Biochemist: The target is a DUF4259 domain-containing protein from Clostridiaceae: MGIWGIDIFEDDLALDIKDMFEELVESGESIESAVSIVLEDFEESLEDFDEGATVVLALCELAAEKGNITEDLKSELSRLSSNNEYWNYLREESEALYEARRGLLNKLIKRI

The starting design is an 86-residue minibinder: QHVELSPEFYRAAERKRDEFRAFLEVVFTAKANREVARARSPRERERIRAKYRRRIVRHTEEFYLRLIRRERRDAKVALRRRRAAQ

Here is the predicted structure of the unmutated complex.
């Protein structure tokens, strides 16, 4: 059963992304390479209207913790920022979740 | 690349989906009843119940699709690792 919470990593998908990303980095992959591999392996989720936001936000936060948000992620983050349908949907589901994810997006955008 | 999943997986995923729906029905009925108790009109009560009915359907579908996407991803990763080891 999936966990639906306010924090980005209170979600089974985001934790799967974290596990894969951290494993790749620990094994010696560059941040750029690890991001590319995760985006490829999670492409079906990335293309989903709802899960795609989780993929982008979780992976951006992980990459930022390691020092930088890659060019691939900057592009995905910009697309997410402009996806008004997603943000309207999210606000209707939960104002609290909307505020948390919008705040995280704004923090991440300032770093690029 | 599309990976085909077994009929056994789909049967199991459908059982998990149905169990999850039953759980959501319990949880969201309780939440709906609490909000309805504070509603000020019949229209507000109906709006609240419709909201939770939509959430049950939507979350059930999301749960099912997440199971399928995760299984396809795992299969794709395993195949790639096998090919790289050859």
């Amino acid at each position: 059963m999936g966990i639906w919470g306010i924090d980005i990593f209170e979600d089974d998908l985001a934790l799967d992304i974290k596990d894969m990303f951290e494993e790749l980095v620990e094994s010696g992959e560059s941040i750029e390479s690890a991001v590319s591999i995760v985006l490829e392996d999670f492409e079906e989720s990335l293309e989903d209207f709802d899960e795609g936001a989780t993929v982008v936000l979780a992976l951006c936060e992980l990459a930022a913790e390691k020092g930088n948000i890659t060019e691939d992620l900057k592009s995905e983050l910009s697309r997410l920022s402009s996806n008004n349908e997603y943000w309207n949907y999210l606000r209707e589901e939960s104002e609290a979740l909307y505020e948390a994810r919008r705040g995280l997006l704004n923090k991440l955008i300032k770093r690029i | 690349q599309h990976v085909e999943l077994s009929p056994e997986f789909y049967r199991a995923a459908e059982r998990k989906r149905d169990e999850f729906r039953a759980f959501l029905e319990v949880v969201f009925t309780a939440k709906a009843n609490r909000e309805v108790a504070r509603a000020r009109s019949p229209r507000e009560r109906e709006r609240i119940r419709a909201k939770y009915r939509r959430r049950i359907v939507r979350h059930t579908e999301e749960f099912y699709l997440r199971l399928i996407r995760r299984e396809r991803r795992d299969a794709k990763v395993a195949l790639r690792r096998r090919r790289a080891a050859q």

Where do they meet?

Structural biologist: On an acidic, mostly helical surface. The binder's second helix offers a row of arginines to target carboxylates, including D16, D41, E44, D48, E51 and E93, while its first helix touches target M1. Every structure and binding verdict here is computed, not measured. Each variant is compared with its parent, the best design so far.

Biochemist: Does the F20L, F63M, R73N, V77A variant improve binding?

Structural biologist: No, a large predicted regression. In the parent, binder R73 forms a salt bridge with target D16 and lies against D41 and F42. Binder V77 also touches target D41, while binder F20 and, faintly, F63 reach target M1. Short, neutral asparagine cannot keep that bridge, but the variant has no reliable pose and any of the four mutations could contribute.

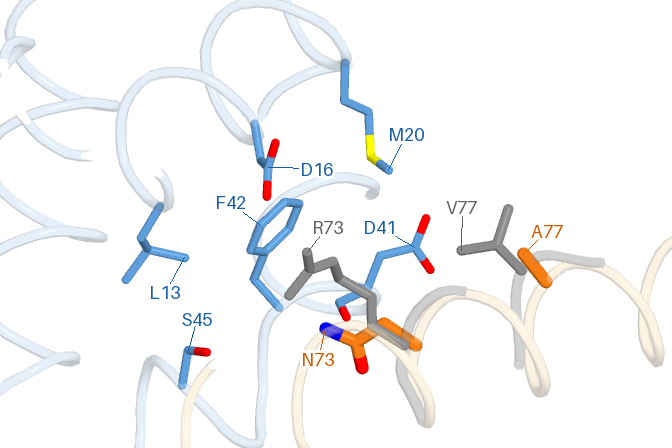
R73N and V77A overlaid on the parent's pose near target D16, D41 and F42, with old side chains gray, new ones orange and target residues blue. Only one of the repeated predictions is pictured each time, with dashes for its possible hydrogen bonds; the text counts only contacts that most of the models share.

Biochemist: Rate E62Q: helps, hurts, or neutral?

Structural biologist: It hurts badly in the prediction. Binder E62 hydrogen-bonds to target Y89 but sits near the like charge of target D50. Glutamine should relieve that repulsion and still hydrogen-bond, yet no convincing complex emerges. The contacts don't explain it.

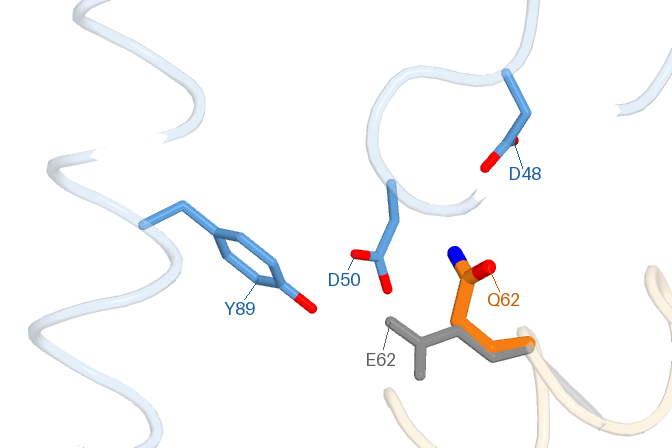
E62Q overlaid on the parent's pose near target D48, D50 and Y89.

Biochemist: Judge R58N, E62R, R73I, K76Y: does binding drop?

Structural biologist: Yes, predicted binding drops sharply. Binder R58 and R73 pair with target E93 and D16, and binder E62 and K76 hydrogen-bond to target Y89 and the E40 backbone. Removing three positive charges plausibly outweighs adding one, though the new placement is uncertain.

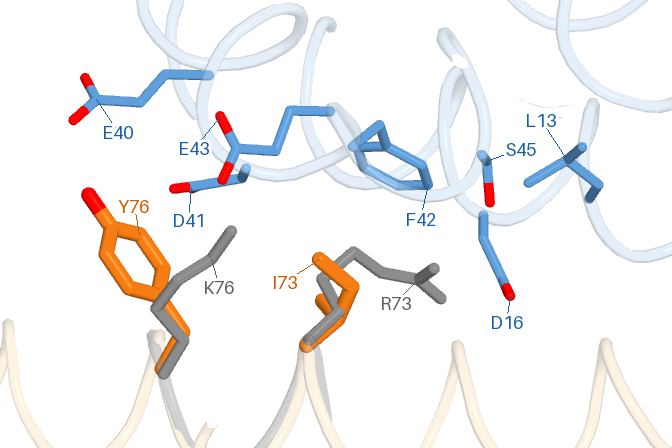
R73I and K76Y overlaid on the parent's pose near target D16, E40 and D41.

Biochemist: Frankly, is R47A bad news for binding?

Structural biologist: No, good news: predicted binding rises. Neither side chain at this second-helix position touches the target steadily, so the effect seems indirect. Elsewhere, binder R55 gains a salt bridge to target E93, and binder K76 a hydrogen bond to the target's D41 backbone. R47A is carried forward.

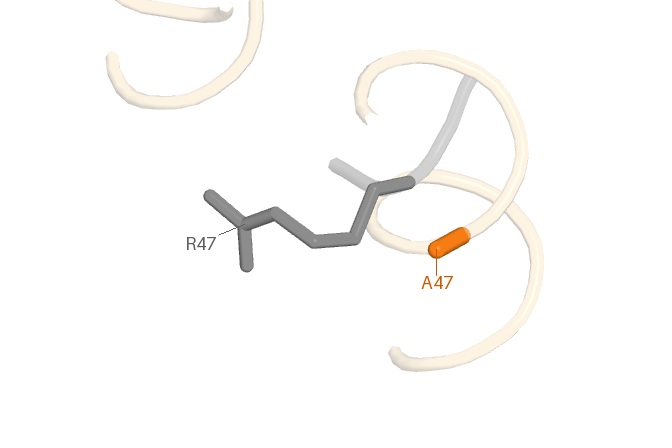
R47A, with no target residue close enough to draw.

Biochemist: Is F28W, R55K, E62D, R72N an improvement?

Structural biologist: No, a severe predicted regression, without a dependable pose. R72N removes the charge that pairs with target E44, and R55K may disturb bonds to target E93 and the E92 backbone. E62D keeps a negative charge at the position beside target D50, while binder F28 has no stable contact to lose. Their effects can't be separated.

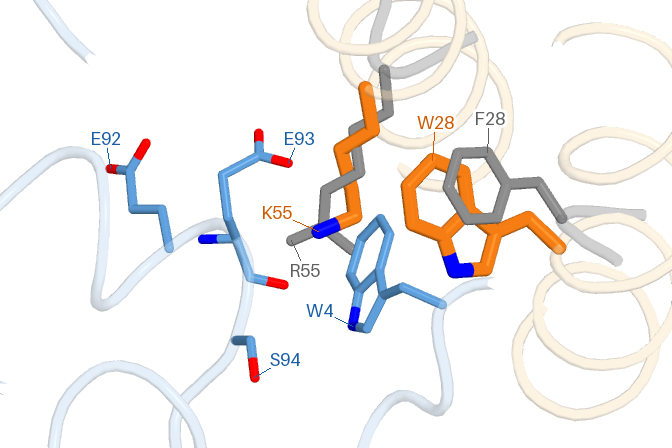
R55K and F28W overlaid on the parent's pose, with target W4, E92 and E93.

Biochemist: How would you rate F28L, H59M, R69N?

Structural biologist: It hurts modelled binding greatly. Binder R69 lies along target E44 and D48 and bridges to both D48 and E51; binder H59 hydrogen-bonds to target E93. The variant can't be placed with confidence, and losing those polar partners seems a likelier cause than changing binder F28, outside the interface.

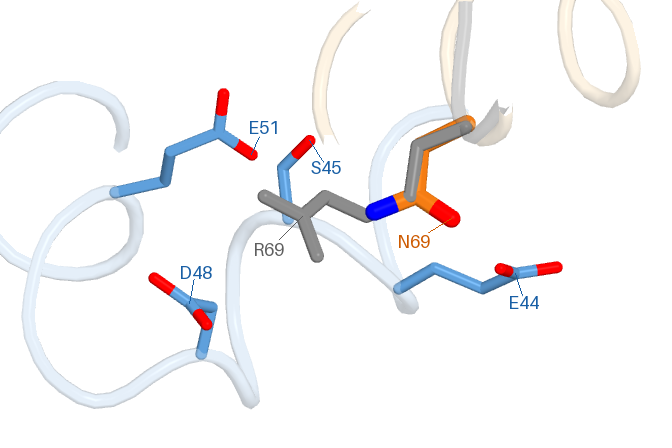
R69N overlaid on the parent's pose near target E44, D48 and E51.

Biochemist: Does binding drop with R73K alone?

Structural biologist: Yes, the prediction falls steeply, leaving no clear pose. Lysine keeps the charge but lacks arginine's reach and flat guanidinium group. I infer that pairing with target D16 while resting against D41 and F42 takes that shape as well as a positive charge.

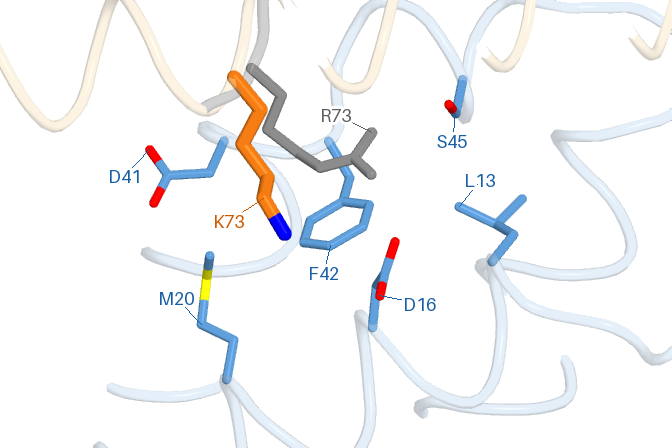
R73K overlaid on the parent's pose near target D16, D41 and F42.

Biochemist: Is F23H, Y64R, V77I bad news?

Structural biologist: Yes, predicted binding suffers heavily. In this parent, binder V77 touches target M20 and D41; isoleucine keeps only M20. Neighbouring binder K76 also loses its hold on target E40 and D41. The extra bulk may displace this stretch of helix, though binder positions 23 and 64, without steady contacts before or after, could act indirectly.

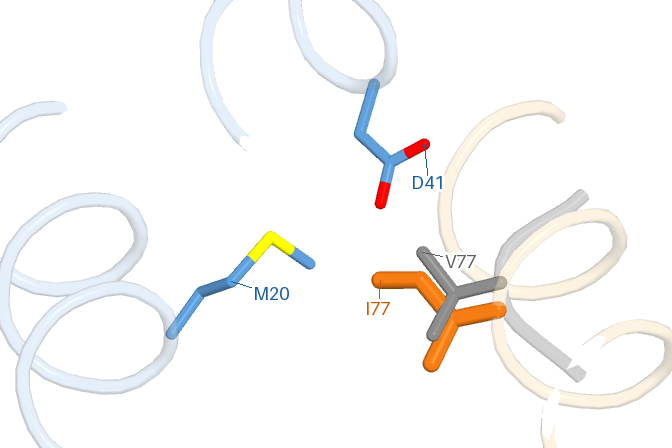
V77I beside target M20 and D41.

Biochemist: Does R58Y, E62A, K76R improve on the parent?

Structural biologist: No, it is predicted to be much worse. Binder R58 currently rests on target Y89, and binder K76 bonds to the target backbone at E40 and D41. Removing the acid near target D50 apparently cannot make up for disturbing these, or is itself costly. The pose is too uncertain to tell.

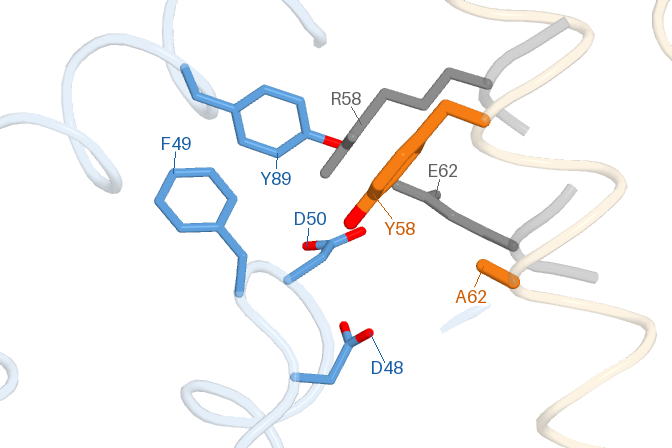
R58Y and E62A near target D48, D50 and Y89.

Biochemist: F20I, R66Y, R73F, R80L: helps, hurts, or neutral?

Structural biologist: Hurts, by a wide computed margin. Binder F20 has no lasting contact in this parent, but the three arginines pair with target E51, D16 and D41, respectively. Uncharged, greasier side chains cannot replace those salt bridges, which may be why no credible complex appears.

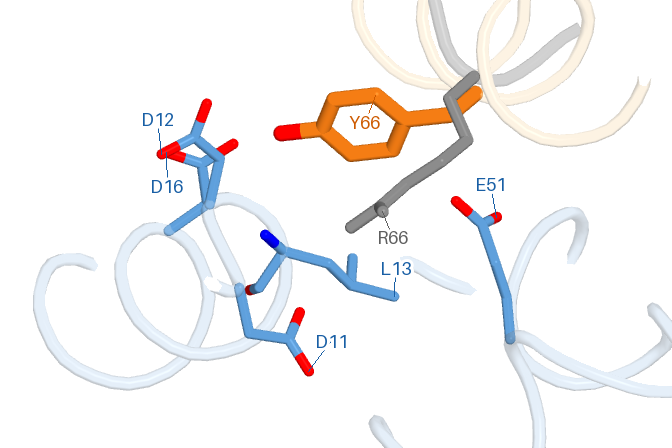
R66Y overlaid on the parent's pose near target D11, L13 and E51.

Biochemist: Judge E62Q, R66K, R82A: does binding drop?

Structural biologist: No, predicted binding climbs. Binder Q62 hydrogen-bonds to target Y89 without repelling D50. Binder K66 still leans on target E51, though the salt bridge goes, and binder position 82 stays out of contact. Binder R80 gains packing against target I37, while binder K76 loses its bond to the target's D41 backbone. Since E62Q alone fares badly in the starting design, its effect seems to depend on the accompanying mutations. All three join the parent.

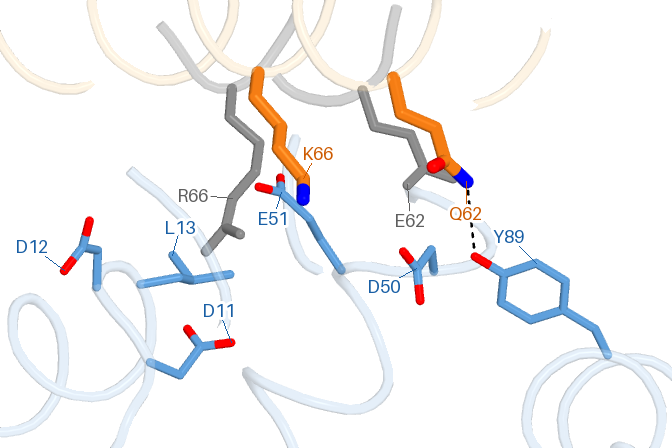
R66K and E62Q near target D50, E51 and Y89.

Biochemist: Is R21E, H59F, K76R bad news for binding?

Structural biologist: Yes, expected binding suffers greatly, and the placement becomes unreliable. Phenylalanine cannot make binder H59's hydrogen bond to target E93, and arginine may fit poorly where binder K76 meets target E40 and D41. Binder R21 has no regular partner. No single mutation can be blamed.

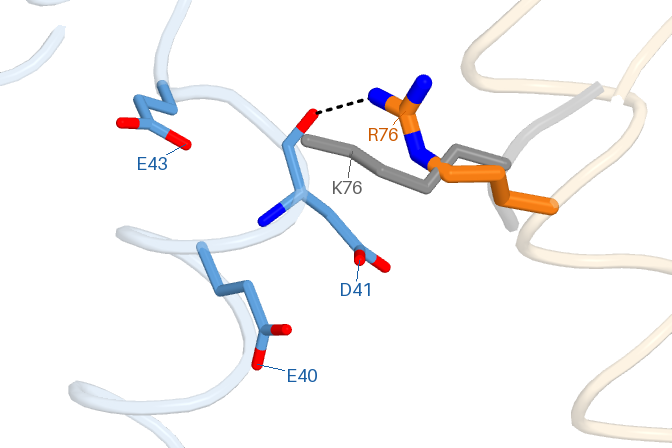
K76R near target E40, D41 and E43.

Biochemist: Does Q1H, K66R, R69N, K76H represent an improvement?

Structural biologist: No, a major predicted regression, with no settled pose. Binder Q1 only grazes target E43 and E44, and K66R restores an earlier residue beside target E51. I suspect R69N, which again removes the bridges to target D48 and E51, or K76H, which may not reach the target's E40 backbone.

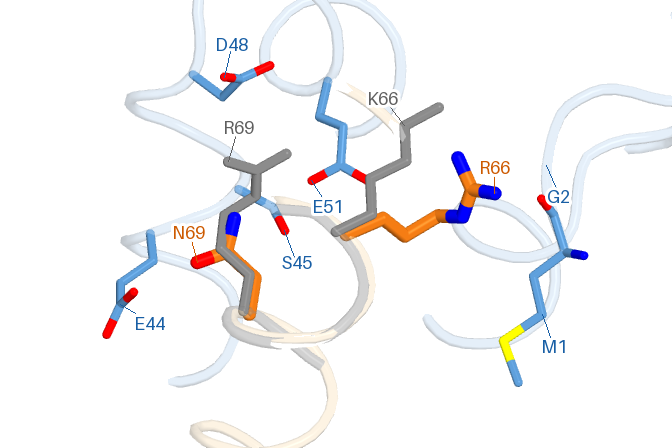
K66R and R69N overlaid on the parent's pose near target E44, D48 and E51.

Biochemist: Rate F23W, K31M, R40S, V57P.

Structural biologist: It helps predicted binding. The first two mutations lie in the binder's first helix, the third in a loop and the last in its second helix. None of these positions contacts the target consistently, before or after, so contacts don't explain the gain. Proline often bends a helix and might adjust the binder's shape, but that is conjecture. All four are carried forward.

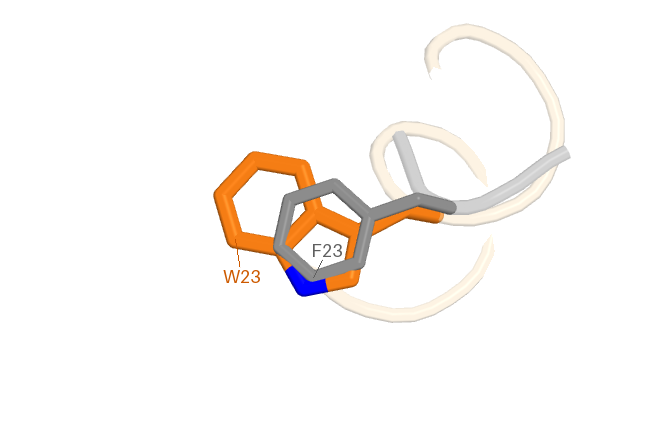
F23W, with no target residue near enough to show.

Biochemist: Does binding drop with D74T?

Structural biologist: No, it holds steady in the prediction. Neither residue at this second-helix position engages the target. Binder K76 gains a salt bridge to target E43 without evident benefit, so the parent stays.

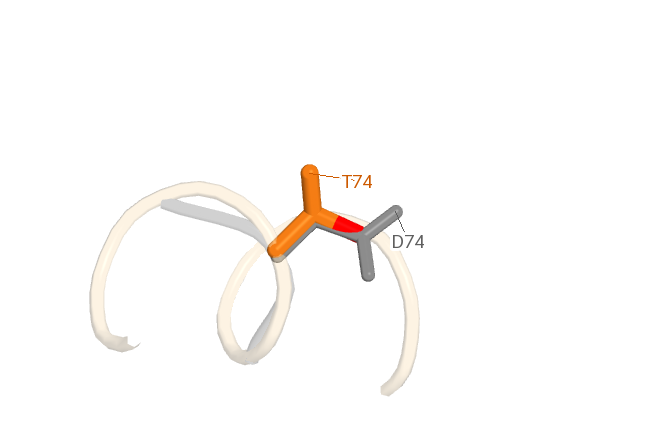
D74T, with no target residue within drawing range.

Biochemist: Plainly, is V3I, A39T, R54A bad news?

Structural biologist: No, the prediction is neutral. These two loop positions and one helix position lack stable target contacts either way. The bridge from binder K76 to target E43 appears again, and the mutations aren't kept.

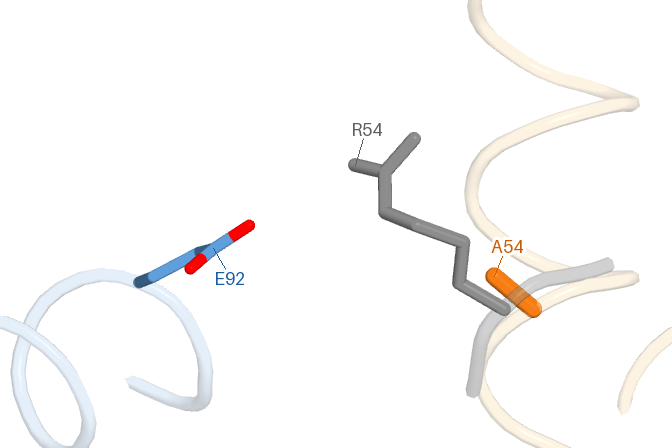
R54A near target E92.

Biochemist: Is R54E, R55K, K66F an improvement?

Structural biologist: No, predicted binding is about the same. The pose shifts, and binder F66 rests on target D12 and L13 instead of E51. Binder K55 keeps the bridge to target E93 but not the bond to the E92 backbone, and binder position 54 remains uninvolved. Binder R70 loses target D16, and binder K76 loses target E40 and D41. New packing may offset those losses. The parent is unchanged.

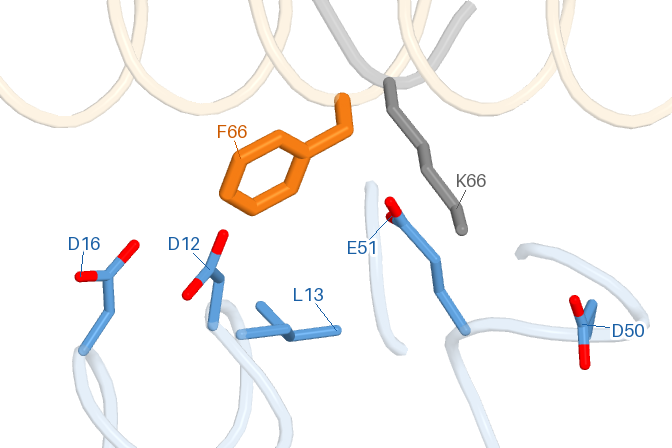
K66F near target D12, L13 and E51.

Biochemist: R58H, K66N, R73L, K76N: helps, hurts, or neutral?

Structural biologist: Hurts severely, as modelled. In order, the four original residues meet target E93, E51, D16 and E40, among others. Stripping so much positive charge from a helix facing acids probably explains why no trustworthy pose remains.

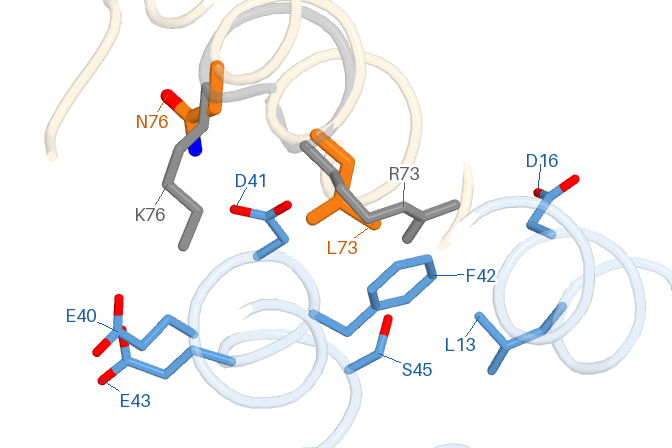
R73L and K76N overlaid on the parent's pose near target D16, E40 and D41.

Biochemist: Judge R54E, R55V, R58K, R80Q: does binding drop?

Structural biologist: Yes, predicted binding plunges. Binder R54 has no steady partner, but binder R55 and R58 both bridge to target E93, and binder R80 pairs with target D41 while touching I37. The new placement is doubtful, perhaps because both ends of the interface weaken together.

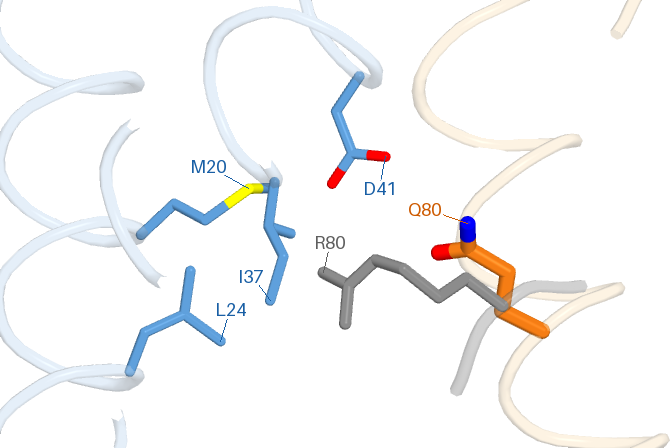
R80Q overlaid on the parent's pose near target I37 and D41.

Biochemist: Which design comes out best overall?

Structural biologist: The one carrying F23W, K31M, R40S, R47A, V57P, E62Q, R66K and R82A. It has a confidently modelled interface and is predicted to bind far better than the start: QHVELSPEFYRAAERKRDEFRAWLEVVFTAMANREVARASSPREREAIRAKYRRRIPRHTEQFYLKLIRRERRDAKVALRRARAAQ

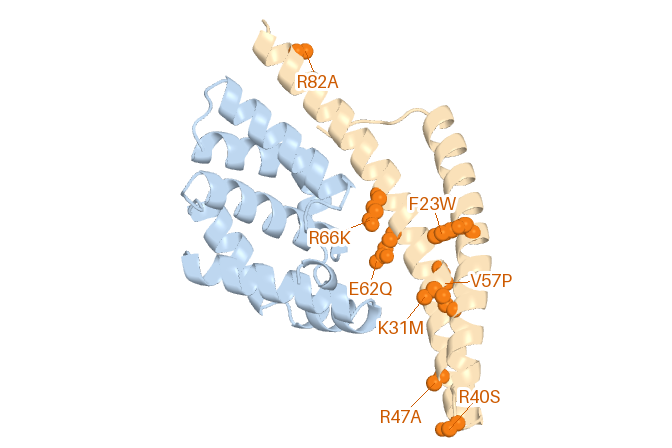
The final complex, with the target pale blue, the binder pale orange and side chains that differ from the start as orange spheres.

Biochemist: So what does this target want from a binder?

Structural biologist: The predictions favor one helix lined with long, positive side chains. At its centre, binder R69 pairs with target D48 and E51, binder R72 with target E44, and binder R70 and R73 with target D16. The case for arginine itself is strongest at 73, where even lysine alone is very costly.

At one end, binder R55, R58 and H59 gather around target E93, and neutral binder Q62 bonds to target Y89, although that glutamine is favored only alongside other mutations. At the other, binder K76 holds the target's E40 backbone, compact binder V77 fits against target M20 and D41, and binder R80 and R81 pair with target D41 and E23. Binder position 66 seems more tolerant, accepting lysine or phenylalanine in combination with other changes.

The predictions disfavor shortening or neutralizing the central arginines, or assuming that similar side chains are interchangeable. Every variant replacing binder H59, K76 or V77 also fares much worse, though none isolates those positions. They favor preserving that charged face and varying residues away from it, where six of the eight retained mutations lie.